Engineer: An arginine in one of the target's helices meets both a tryptophan and an aspartate from our antibody Fv. The target is an ArsR family transcriptional regulator from Halococcus.

Target sequence: MHPTSDGANERAPDDGCSADGSGFADAAKAVPEPVRRLIRGTHNDRGLGLLLTIDDRGGVPVRELLRDDLCESDLHGLCGELRAAGLLEPYEVAGERGYRTTETAHEALERLHAT

Starting Fv: VH: EVQLVQSGPELKKPGASVKVSCKASGYLDSHDRINWVRQAPGQGLEWMGWIKVGSGRTTYADDFKGRFVFSLDTSVSTAYLQISSLKAEDTAVYYCERHGGTFNWGQGTLVTVSS VL: DIQVTQSPSSLSASVGDRVTITCITSTDVAHWLNWYQQKPGKVPKLLISGASSLQPGVPSRFSGSGSGTDFTLTISSLQPEDVATYYCLQDYNYPATFGQGTKVEIK

Predicted complex (target, then binder):
């Protein structure tokens, strides 16, 4: 069931199941795409806090992100989730392995601060 | 490596204005911030605030809200500190510092305010 | 605003001595405390970020420790070129705040 978008009279708002859920996705476009990606990519206060910390500082080496309550494997997991969401990227900081926010994440976060 | 070169010393009378420039030798990343630091003669370092490169968003310490204005011209990779209604107490060396992966200091600009 | 108190305000020590400088913050700043060195007539230089992260090119005799409210900069064996004023900066909350400085001299 593919071609109901076939330029026909398009009066069939319920011409079967749409695989992409386009009706609800269209409503989400009221929010700018960078902010939508931020919303999709952060799952809890730890992920958001990590992202904000890195963005505020422009880039942070891994050893400065390690804390007593966050071992390297947990940090890797959080950073992996943020990278998969397009919010974080590897970044060399003063010759060391680190992270910075992507342009998409940075733009979204700066928009939140501008209000 | 980014180098910061500040404008030369200024001699001003009370009530005048001054604009200190801080030119980067290379590209300023949108994630970077430019900090401003004051050091009155014989005194310690005093944090004034910063400006974010990409957004132009600023933060000021309380003592620097009002007469002190940070600005940025990314087309020439230059940050500015403008001080209006100069007072004798404004006599100090003013430093800019780039904070973005690495930490780079300008050489300082002496502003002298005397009648 | 977070208050930052350095001690001592000045010290004199001999070449080879172990030197310690402390910073105490009025509230918990986690590990977001930096140490700066300012030699006479020079611009400040970052030595240590994040309480303990030694910057590239800084001699290994410098080290930092602490978290929360109590922080220490240590020079394990003082050298003549270490004559400077040392500052800590909390960069956890804005406004960021410097300690008042510690002047280190050779006897």
């Amino acid at each position: 069931m593919h071609p109901t978008s076939d330029g026909a009279n398009e009066r069939a708002p319920d011409d079967g199941c749409s695989a992409d859920g386009s009706g609800f996705a269209d409503a989400a476009k009221a929010v700018p795409e960078p902010v939508r990606r931020l919303i999709r990519g952060t799952h809890n206060d730890r992920g958001l806090g990590l992202l904000l910390t890195i963005d505020d500082r422009g880039g942070v080496p891994v050893r400065e992100l390690l804390r007593d309550d966050l071992c390297e494997s947990d940090l890797h997991g959080l950073c992996g989730e943020l990278r998969a969401a397009g919010l974080l990227e590897p970044y060399e900081v003063a010759g060391e392995r680190g992270y910075r926010t992507t342009e998409t994440a940075h733009e979204a976060l700066e928009r939140l601060h501008a209000t | 490596e980014v180098q910061l070169v500040q404008s030369g010393p200024e001699l001003k009378k009370p009530g005048a204005s001054v604009k200190v420039s801080c030119k980067a030798s290379g590209y300023l990343d949108s994630h970077d911030r430019i900090n401003w630091v004051r050091q009155a003669p014989g005194q310690g370092l005093e944090w004034m605030g910063w400006i974010k490169v990409g957004s132009g968003r600023t933060t000021y310490a309380d003592d620097f809200k009002g007469r002190f204005v940070f600005s940025l011209d990314t087309s020439v990779s230059t940050a500015y500190l403008q001080i209006s209604s100069l007072k004798a107490e404004d006599t100090a060396v003013y430093y800019c510092e780039r904070h973005g992966g690495t930490f780079n200091w300008g050489q300082g600009t002496l502003v002298t305010v005397s009648s | 605003d977070i208050q930052v108190t350095q001690s001592p305000s000045s010290l004199s020590a001999s070449v080879g001595d172990r030197v310690t400088i402390t910073c105490i913050t009025s509230t918990d700043v986690a590990h977001w405390l930096n140490w700066y060195q300012q030699k006479p007539g020079k611009v400040p230089k970052l030595l240590i970020s994040g309480a303990s992260s030694l910057q590239p090119g800084v001699p290994s005799r410098f080290s930092g420790s602490g978290s929360g409210t109590d922080f220490t900069l240590t020079i394990s064996s003082l050298q003549p070129e270490d004559v400077a004023t040392y500052y800590c900066l909390q960069d956890y909350n804005y406004p960021a705040t410097f300690g008042q400085g510690t002047k280190v001299e050779i006897k």

Analyst: That is target R57, which lies against LC W32 and forms a salt bridge with LC D91. HC and LC mark the binder's heavy and light chains, and residues without either label are the target's. Numbering runs sequentially along each chain, not by an antibody scheme. Every structure and outcome here is a model's prediction, not a measurement.

Engineer: With the starting Fv as the parent sequence, what does HC R57K do in CDR-H2?

Analyst: It makes binding less likely, by the model. The arginine forms a salt bridge with target E110 and rests on H113, whereas lysine only grazes H113. The charge is unchanged, so arginine's reach and flat guanidinium group probably matter.

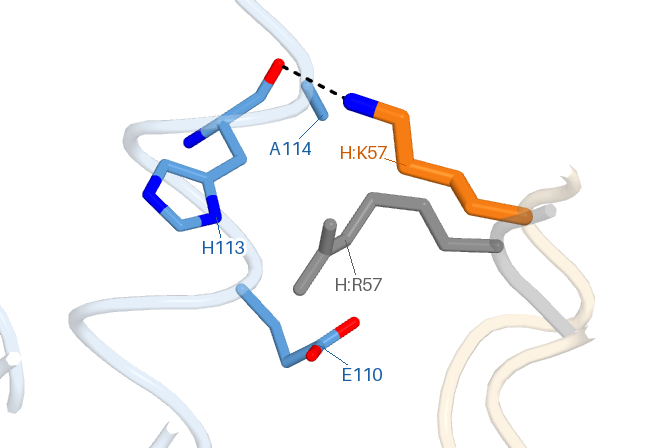
HC R57K near target E110 and H113, with the old side chain gray, the new one orange and target residues blue. Each close-up shows one of several predicted models, with close polar atoms joined by dashes; the discussion ignores those that don't recur across predictions.

Engineer: And HC G101L, in CDR-H3?

Analyst: The model rates this variant less likely to bind. Glycine only brushes the target, while leucine packs against Y91 and makes a backbone hydrogen bond with A94. However, HC R33 loses its hydrogen bond to target D56, and LC P56 leaves A94. The added bulk may shift the fit elsewhere.

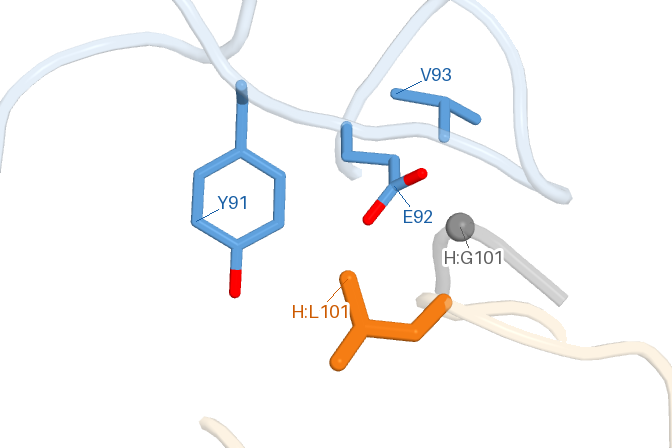
HC G101L beside target Y91, E92 and V93.

Engineer: What about HC H31N, in CDR-H1?

Analyst: Binding is predicted to be about as likely as before, and a tie leaves the parent sequence as it is. Like histidine, asparagine lies against target G58 and R100 and hydrogen bonds to T101. At H106 it trades packing for a hydrogen bond, so the amide seems an adequate substitute for the ring.

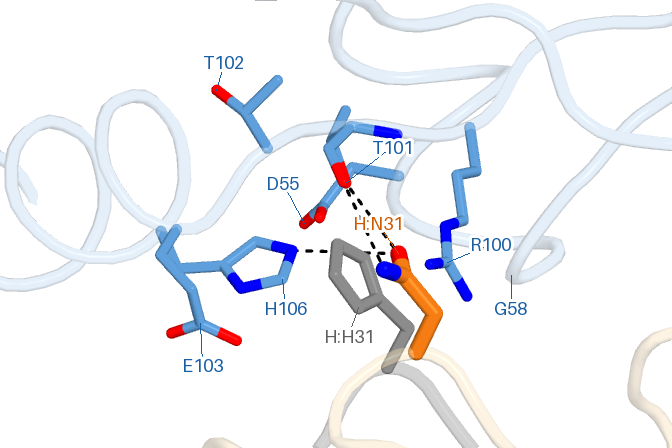
HC H31N among target G58, R100, T101 and H106.

Engineer: How does LC L54Y fare in CDR-L2?

Analyst: The model sees no real difference. Leucine skims target R63, and tyrosine skims R63 and E96. Neither engages the surface closely, which probably leaves the larger ring little to do.

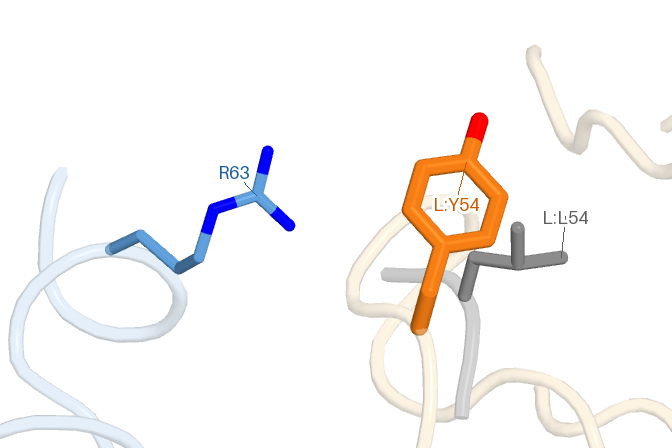
LC L54Y next to target R63.

Engineer: What happens with HC H31R?

Analyst: This variant is more likely to bind, by the model, and becomes the parent sequence. Arginine keeps histidine's hydrogen bond to the target's T101 backbone and its packing against R100 and H106, while adding salt bridges to E89 and E103. Reaching those acids plausibly outweighs sitting near the positive R100.

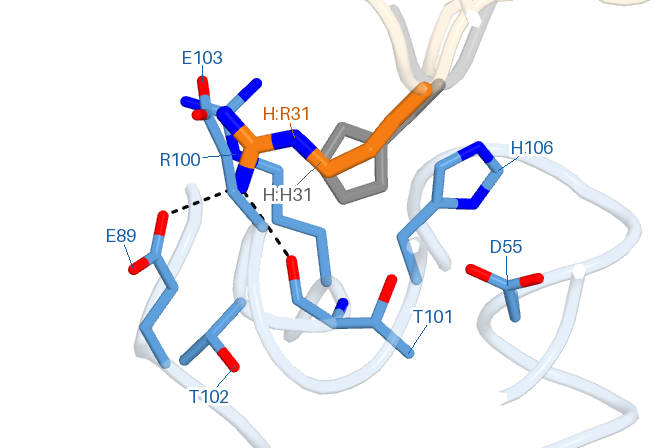
HC H31R with target E89, R100, T101, E103 and H106.

Engineer: And threonine there, HC R31T?

Analyst: Predicted binding becomes less likely. The salt bridges to target E89 and E103 disappear, as does the hydrogen bond to T101, leaving only glancing contacts. The short, branched side chain apparently cannot span this site.

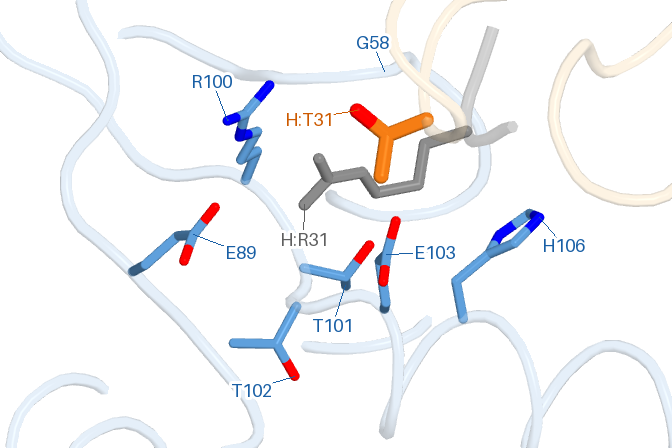
HC R31T with target G58, E89, R100, T101 and E103.

Engineer: Suppose we pair HC K52N in CDR-H2 with LC W32E in CDR-L1.

Analyst: That pair is far less likely to bind, by the model, which cannot place the antibody reliably. In the parent sequence, the lysine pairs with target E110 and the tryptophan covers T53, R57 and E64. Losing the positive charge or swapping the ring for an acid could each hurt, but their effects cannot be separated.

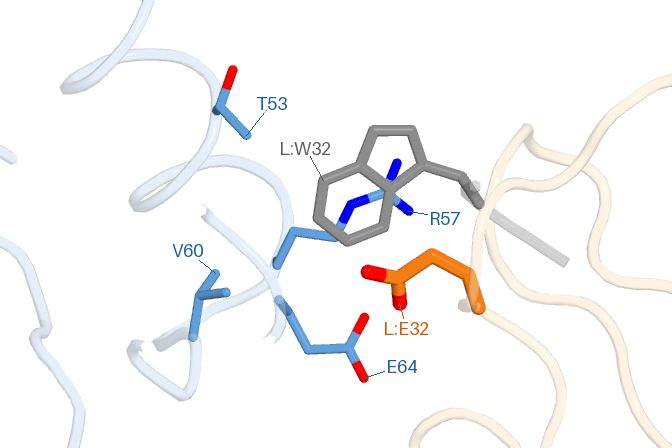
LC W32E near target T53, R57, V60 and E64.

Engineer: What of HC D29R in CDR-H1 together with LC W32D?

Analyst: The model finds binding far less likely here too, with no dependable arrangement to inspect. HC D29 normally forms a salt bridge with target R100, so arginine would bring like charges together. Aspartate would replace the broad LC W32 ring with a small acid near target E64. Either or both may be responsible.

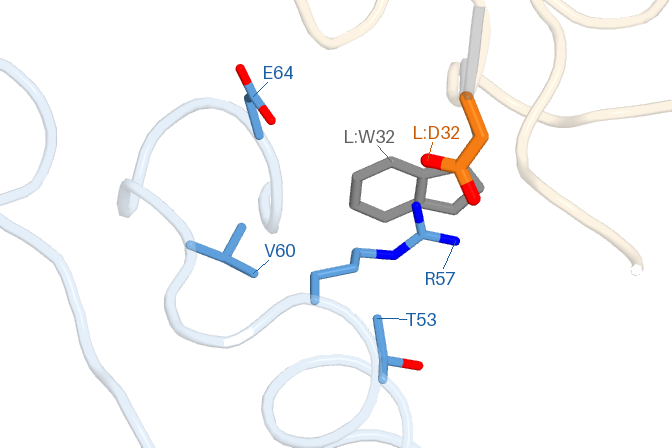
LC W32D, overlaid on the parent sequence's pose, with target T53, R57, V60 and E64.

Engineer: How about LC G50T, in CDR-L2?

Analyst: It is about equally likely to bind, by the model, so glycine stays. Threonine settles against target E64, which glycine hardly reaches. Elsewhere, HC K52 gives up its salt bridge with E110 and gains a hydrogen bond to the D55 backbone, so gains and losses may cancel.

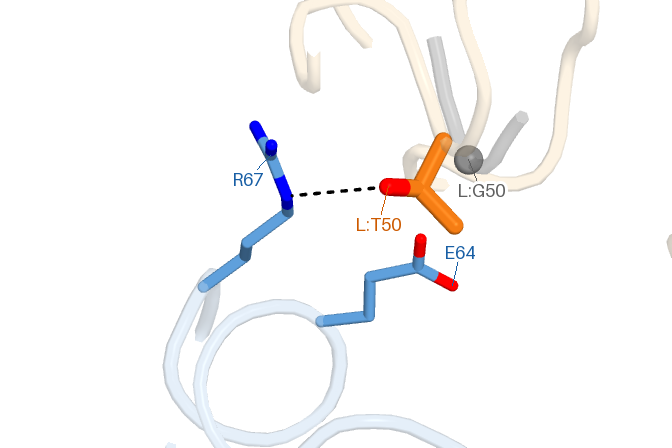
LC G50T beside target E64 and R67.

Engineer: What does HC R31E do?

Analyst: It leaves the antibody far less likely to bind in the prediction, and its placement is uncertain. Arginine pairs with target E89 and E103, and glutamate would presumably repel both. Although R100 is close by, this pocket appears to accept a neutral or positive side chain much more readily than an acid.

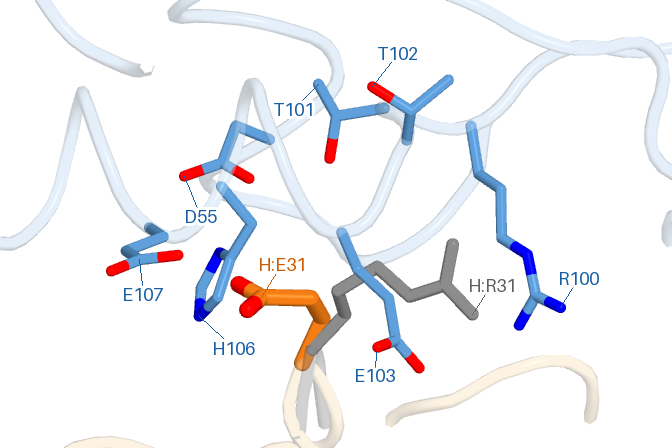
HC R31E, overlaid on the parent sequence's pose, with target R100, E103, H106 and E107.

Engineer: And LC L54F?

Analyst: The computed likelihood of binding holds about level. Phenylalanine keeps leucine's faint contact with target R63 and only brushes E96. As with tyrosine, an aromatic ring seems to find no useful partner at this edge.

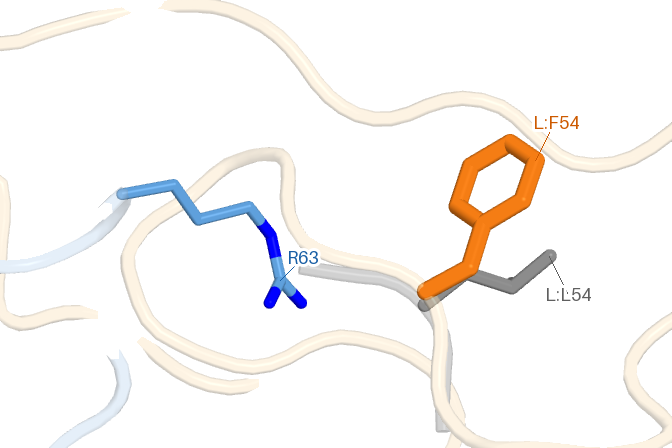
LC L54F next to target R63.

Engineer: Further along that loop, what about LC P56S?

Analyst: Neither more nor less likely to bind, by the model. Proline rests against target A94, and serine almost loses touch with it. That contact looks dispensable, though new packing of LC H31 on R67 and LC W32 on V60 may compensate.

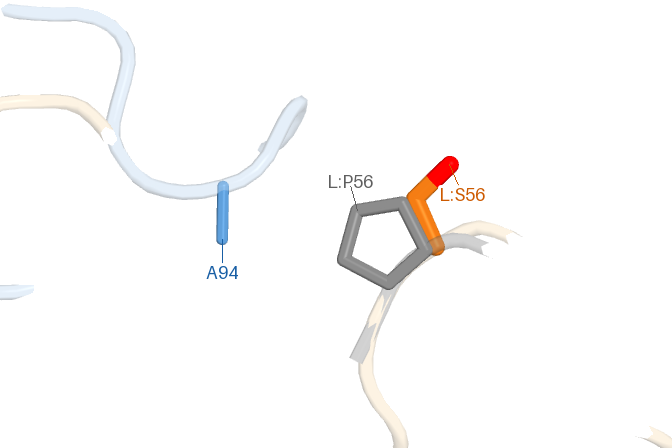
LC P56S beside target A94.

Engineer: What comes of combining HC G101W and LC G50Y?

Analyst: Binding becomes far less likely, and the model settles on no trustworthy complex. Both glycines lie close to the target, HC G101 by Y91 and V93, and LC G50 by E64. Large rings could crowd those places, though this variant cannot tell us which change does the damage.

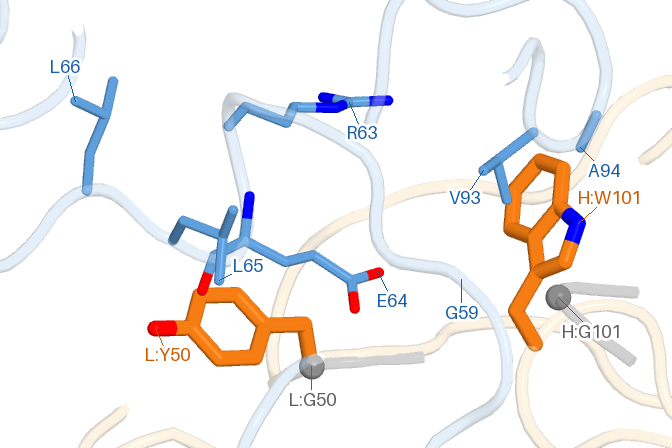
HC G101W and LC G50Y, overlaid on the parent sequence's pose, with target G59, R63, E64, V93 and A94.

Engineer: How does HC H99R, in CDR-H3, turn out?

Analyst: By the model it is more likely to bind, and it joins HC H31R in the parent sequence. Histidine has no consistent target contact, and arginine only grazes target R57. Elsewhere, HC R31 gains packing on T102, and HC K52 gains contacts with D55 and D56 but loses its E110 salt bridge. These mixed shifts do not clearly explain the gain.

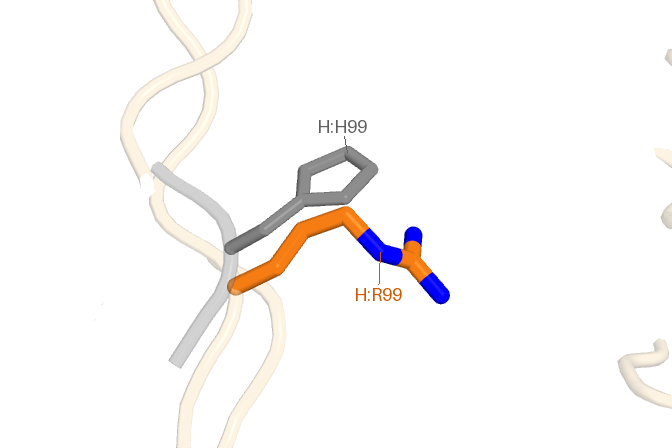
HC H99R, with no target residue close enough to draw.

Engineer: And LC A30K, in CDR-L1?

Analyst: The predicted chance of binding is essentially unchanged, so alanine stays. Neither side chain holds a contact with the target. An extra positive charge seems to offer little here without a partner, even against a surface rich in acids.

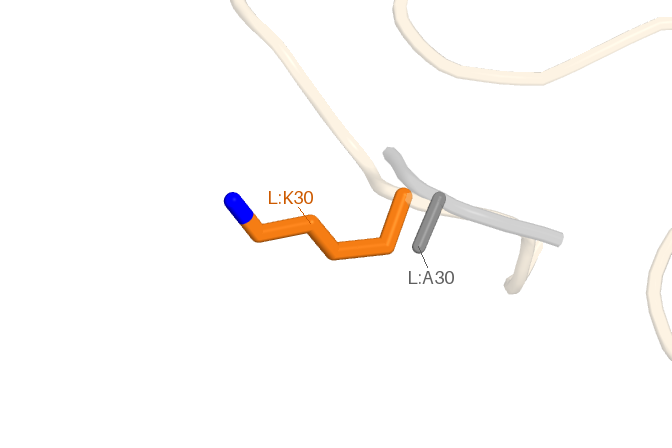
LC A30K, with no target residue near enough to show.

Engineer: What about LC G50N?

Analyst: This one is less likely to bind, by the model. Glycine now makes a backbone hydrogen bond to target R67. Asparagine loses it and leans on E64, while HC K52 stops packing against D56. Threonine also meets E64 and is tolerated in an earlier parent sequence, so the lost contacts are a likelier cause than size alone.

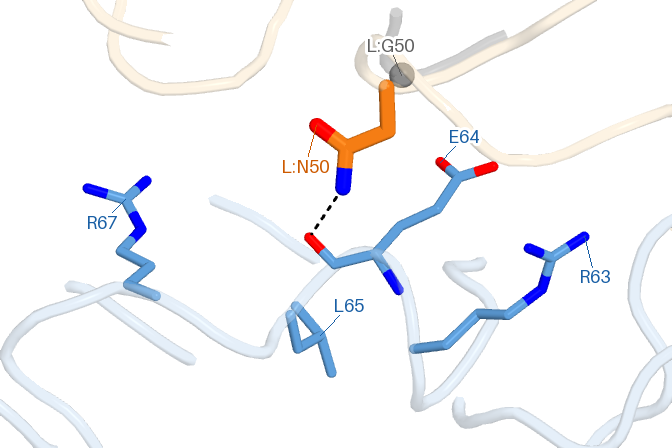
LC G50N among target R63, E64, L65 and R67.

Engineer: Take HC R33L in CDR-H1 with LC Y92K in CDR-L3.

Analyst: Together they make binding more likely, by the model, and both enter the parent sequence. Leucine replaces arginine's hydrogen bond to the target's D56 backbone with packing against target D56 and R57. LC K92, like the tyrosine, only skims target R57. HC K52 regains its salt bridge with E110, although HC R31 loses its own with E103. Leucine alters the contacts more visibly, but neither change can take the credit alone.

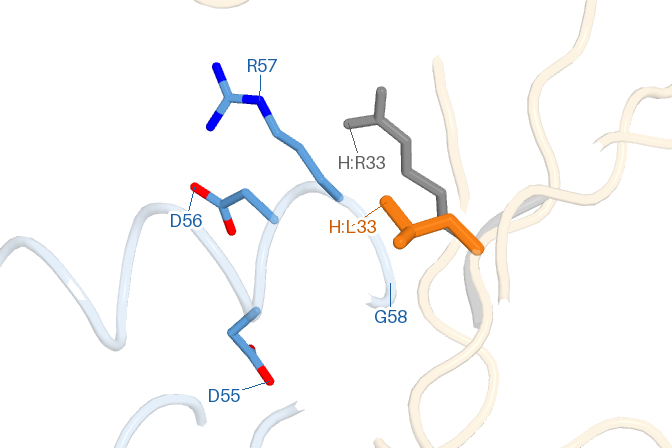
HC R33L beside target D55, D56, R57 and G58.

Engineer: And HC L33N from there?

Analyst: The model judges it less likely to bind, so leucine stays. Asparagine restores the hydrogen bond to the D56 backbone but gives up the packing on target D56 and R57, and HC K52 loses its hold on H106 and E110. This suggests that nonpolar contact serves better here than that hydrogen bond. Even charged residues offer carbon atoms for a leucine to lie against.

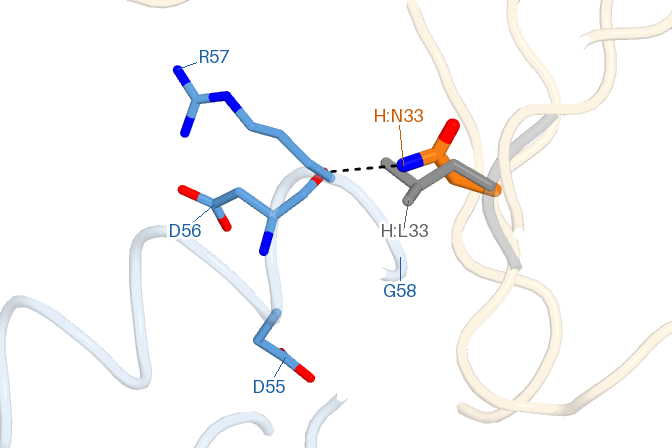
HC L33N beside target D55, D56, R57 and G58.

Engineer: Which design comes out best overall?

Analyst: The one carrying HC H31R, HC R33L, HC H99R and LC Y92K. By the model, it is far more likely to bind than the starting Fv, and its interface is predicted with confidence.

Its sequence is: VH: EVQLVQSGPELKKPGASVKVSCKASGYLDSRDLINWVRQAPGQGLEWMGWIKVGSGRTTYADDFKGRFVFSLDTSVSTAYLQISSLKAEDTAVYYCERRGGTFNWGQGTLVTVSS VL: DIQVTQSPSSLSASVGDRVTITCITSTDVAHWLNWYQQKPGKVPKLLISGASSLQPGVPSRFSGSGSGTDFTLTISSLQPEDVATYYCLQDKNYPATFGQGTKVEIK

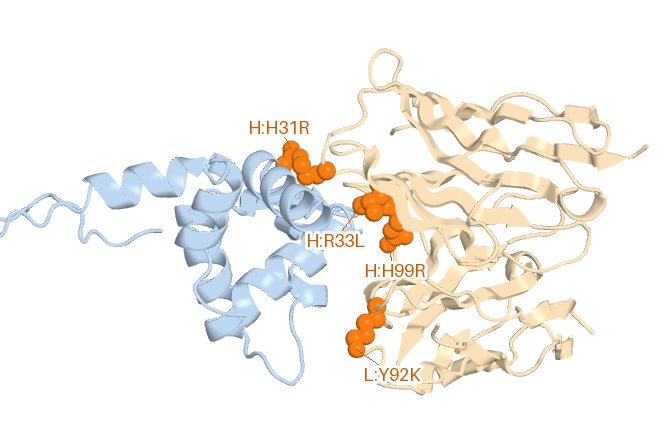
The whole final complex, with the target pale blue, the binder pale orange and side chains that differ from the start as orange spheres.

Engineer: So what does this target want from a binder?

Analyst: The predictions favor long, positive side chains that reach its acids: HC R31 at target E89, HC K52 among D55, D56 and E110, and HC R57 at E110. They also favor nonpolar packing around target D56 and R57, supplied by HC L33 and LC W32, and an acid at HC D29 facing R100. The evidence for HC D29, HC K52 and LC W32 comes from contacts and paired changes, so it is less direct. HC R99 and LC K92 belong to the favored design, though their roles are unclear.

The predictions argue against threonine or an acid at HC 31, lysine at HC 57, asparagine at HC 33 or LC 50, and bulk at HC 101, where glycine hydrogen bonds to target Y91 and A94 through its backbone. LC 30, 54 and 56 look more permissive, with little to gain from the changes tried.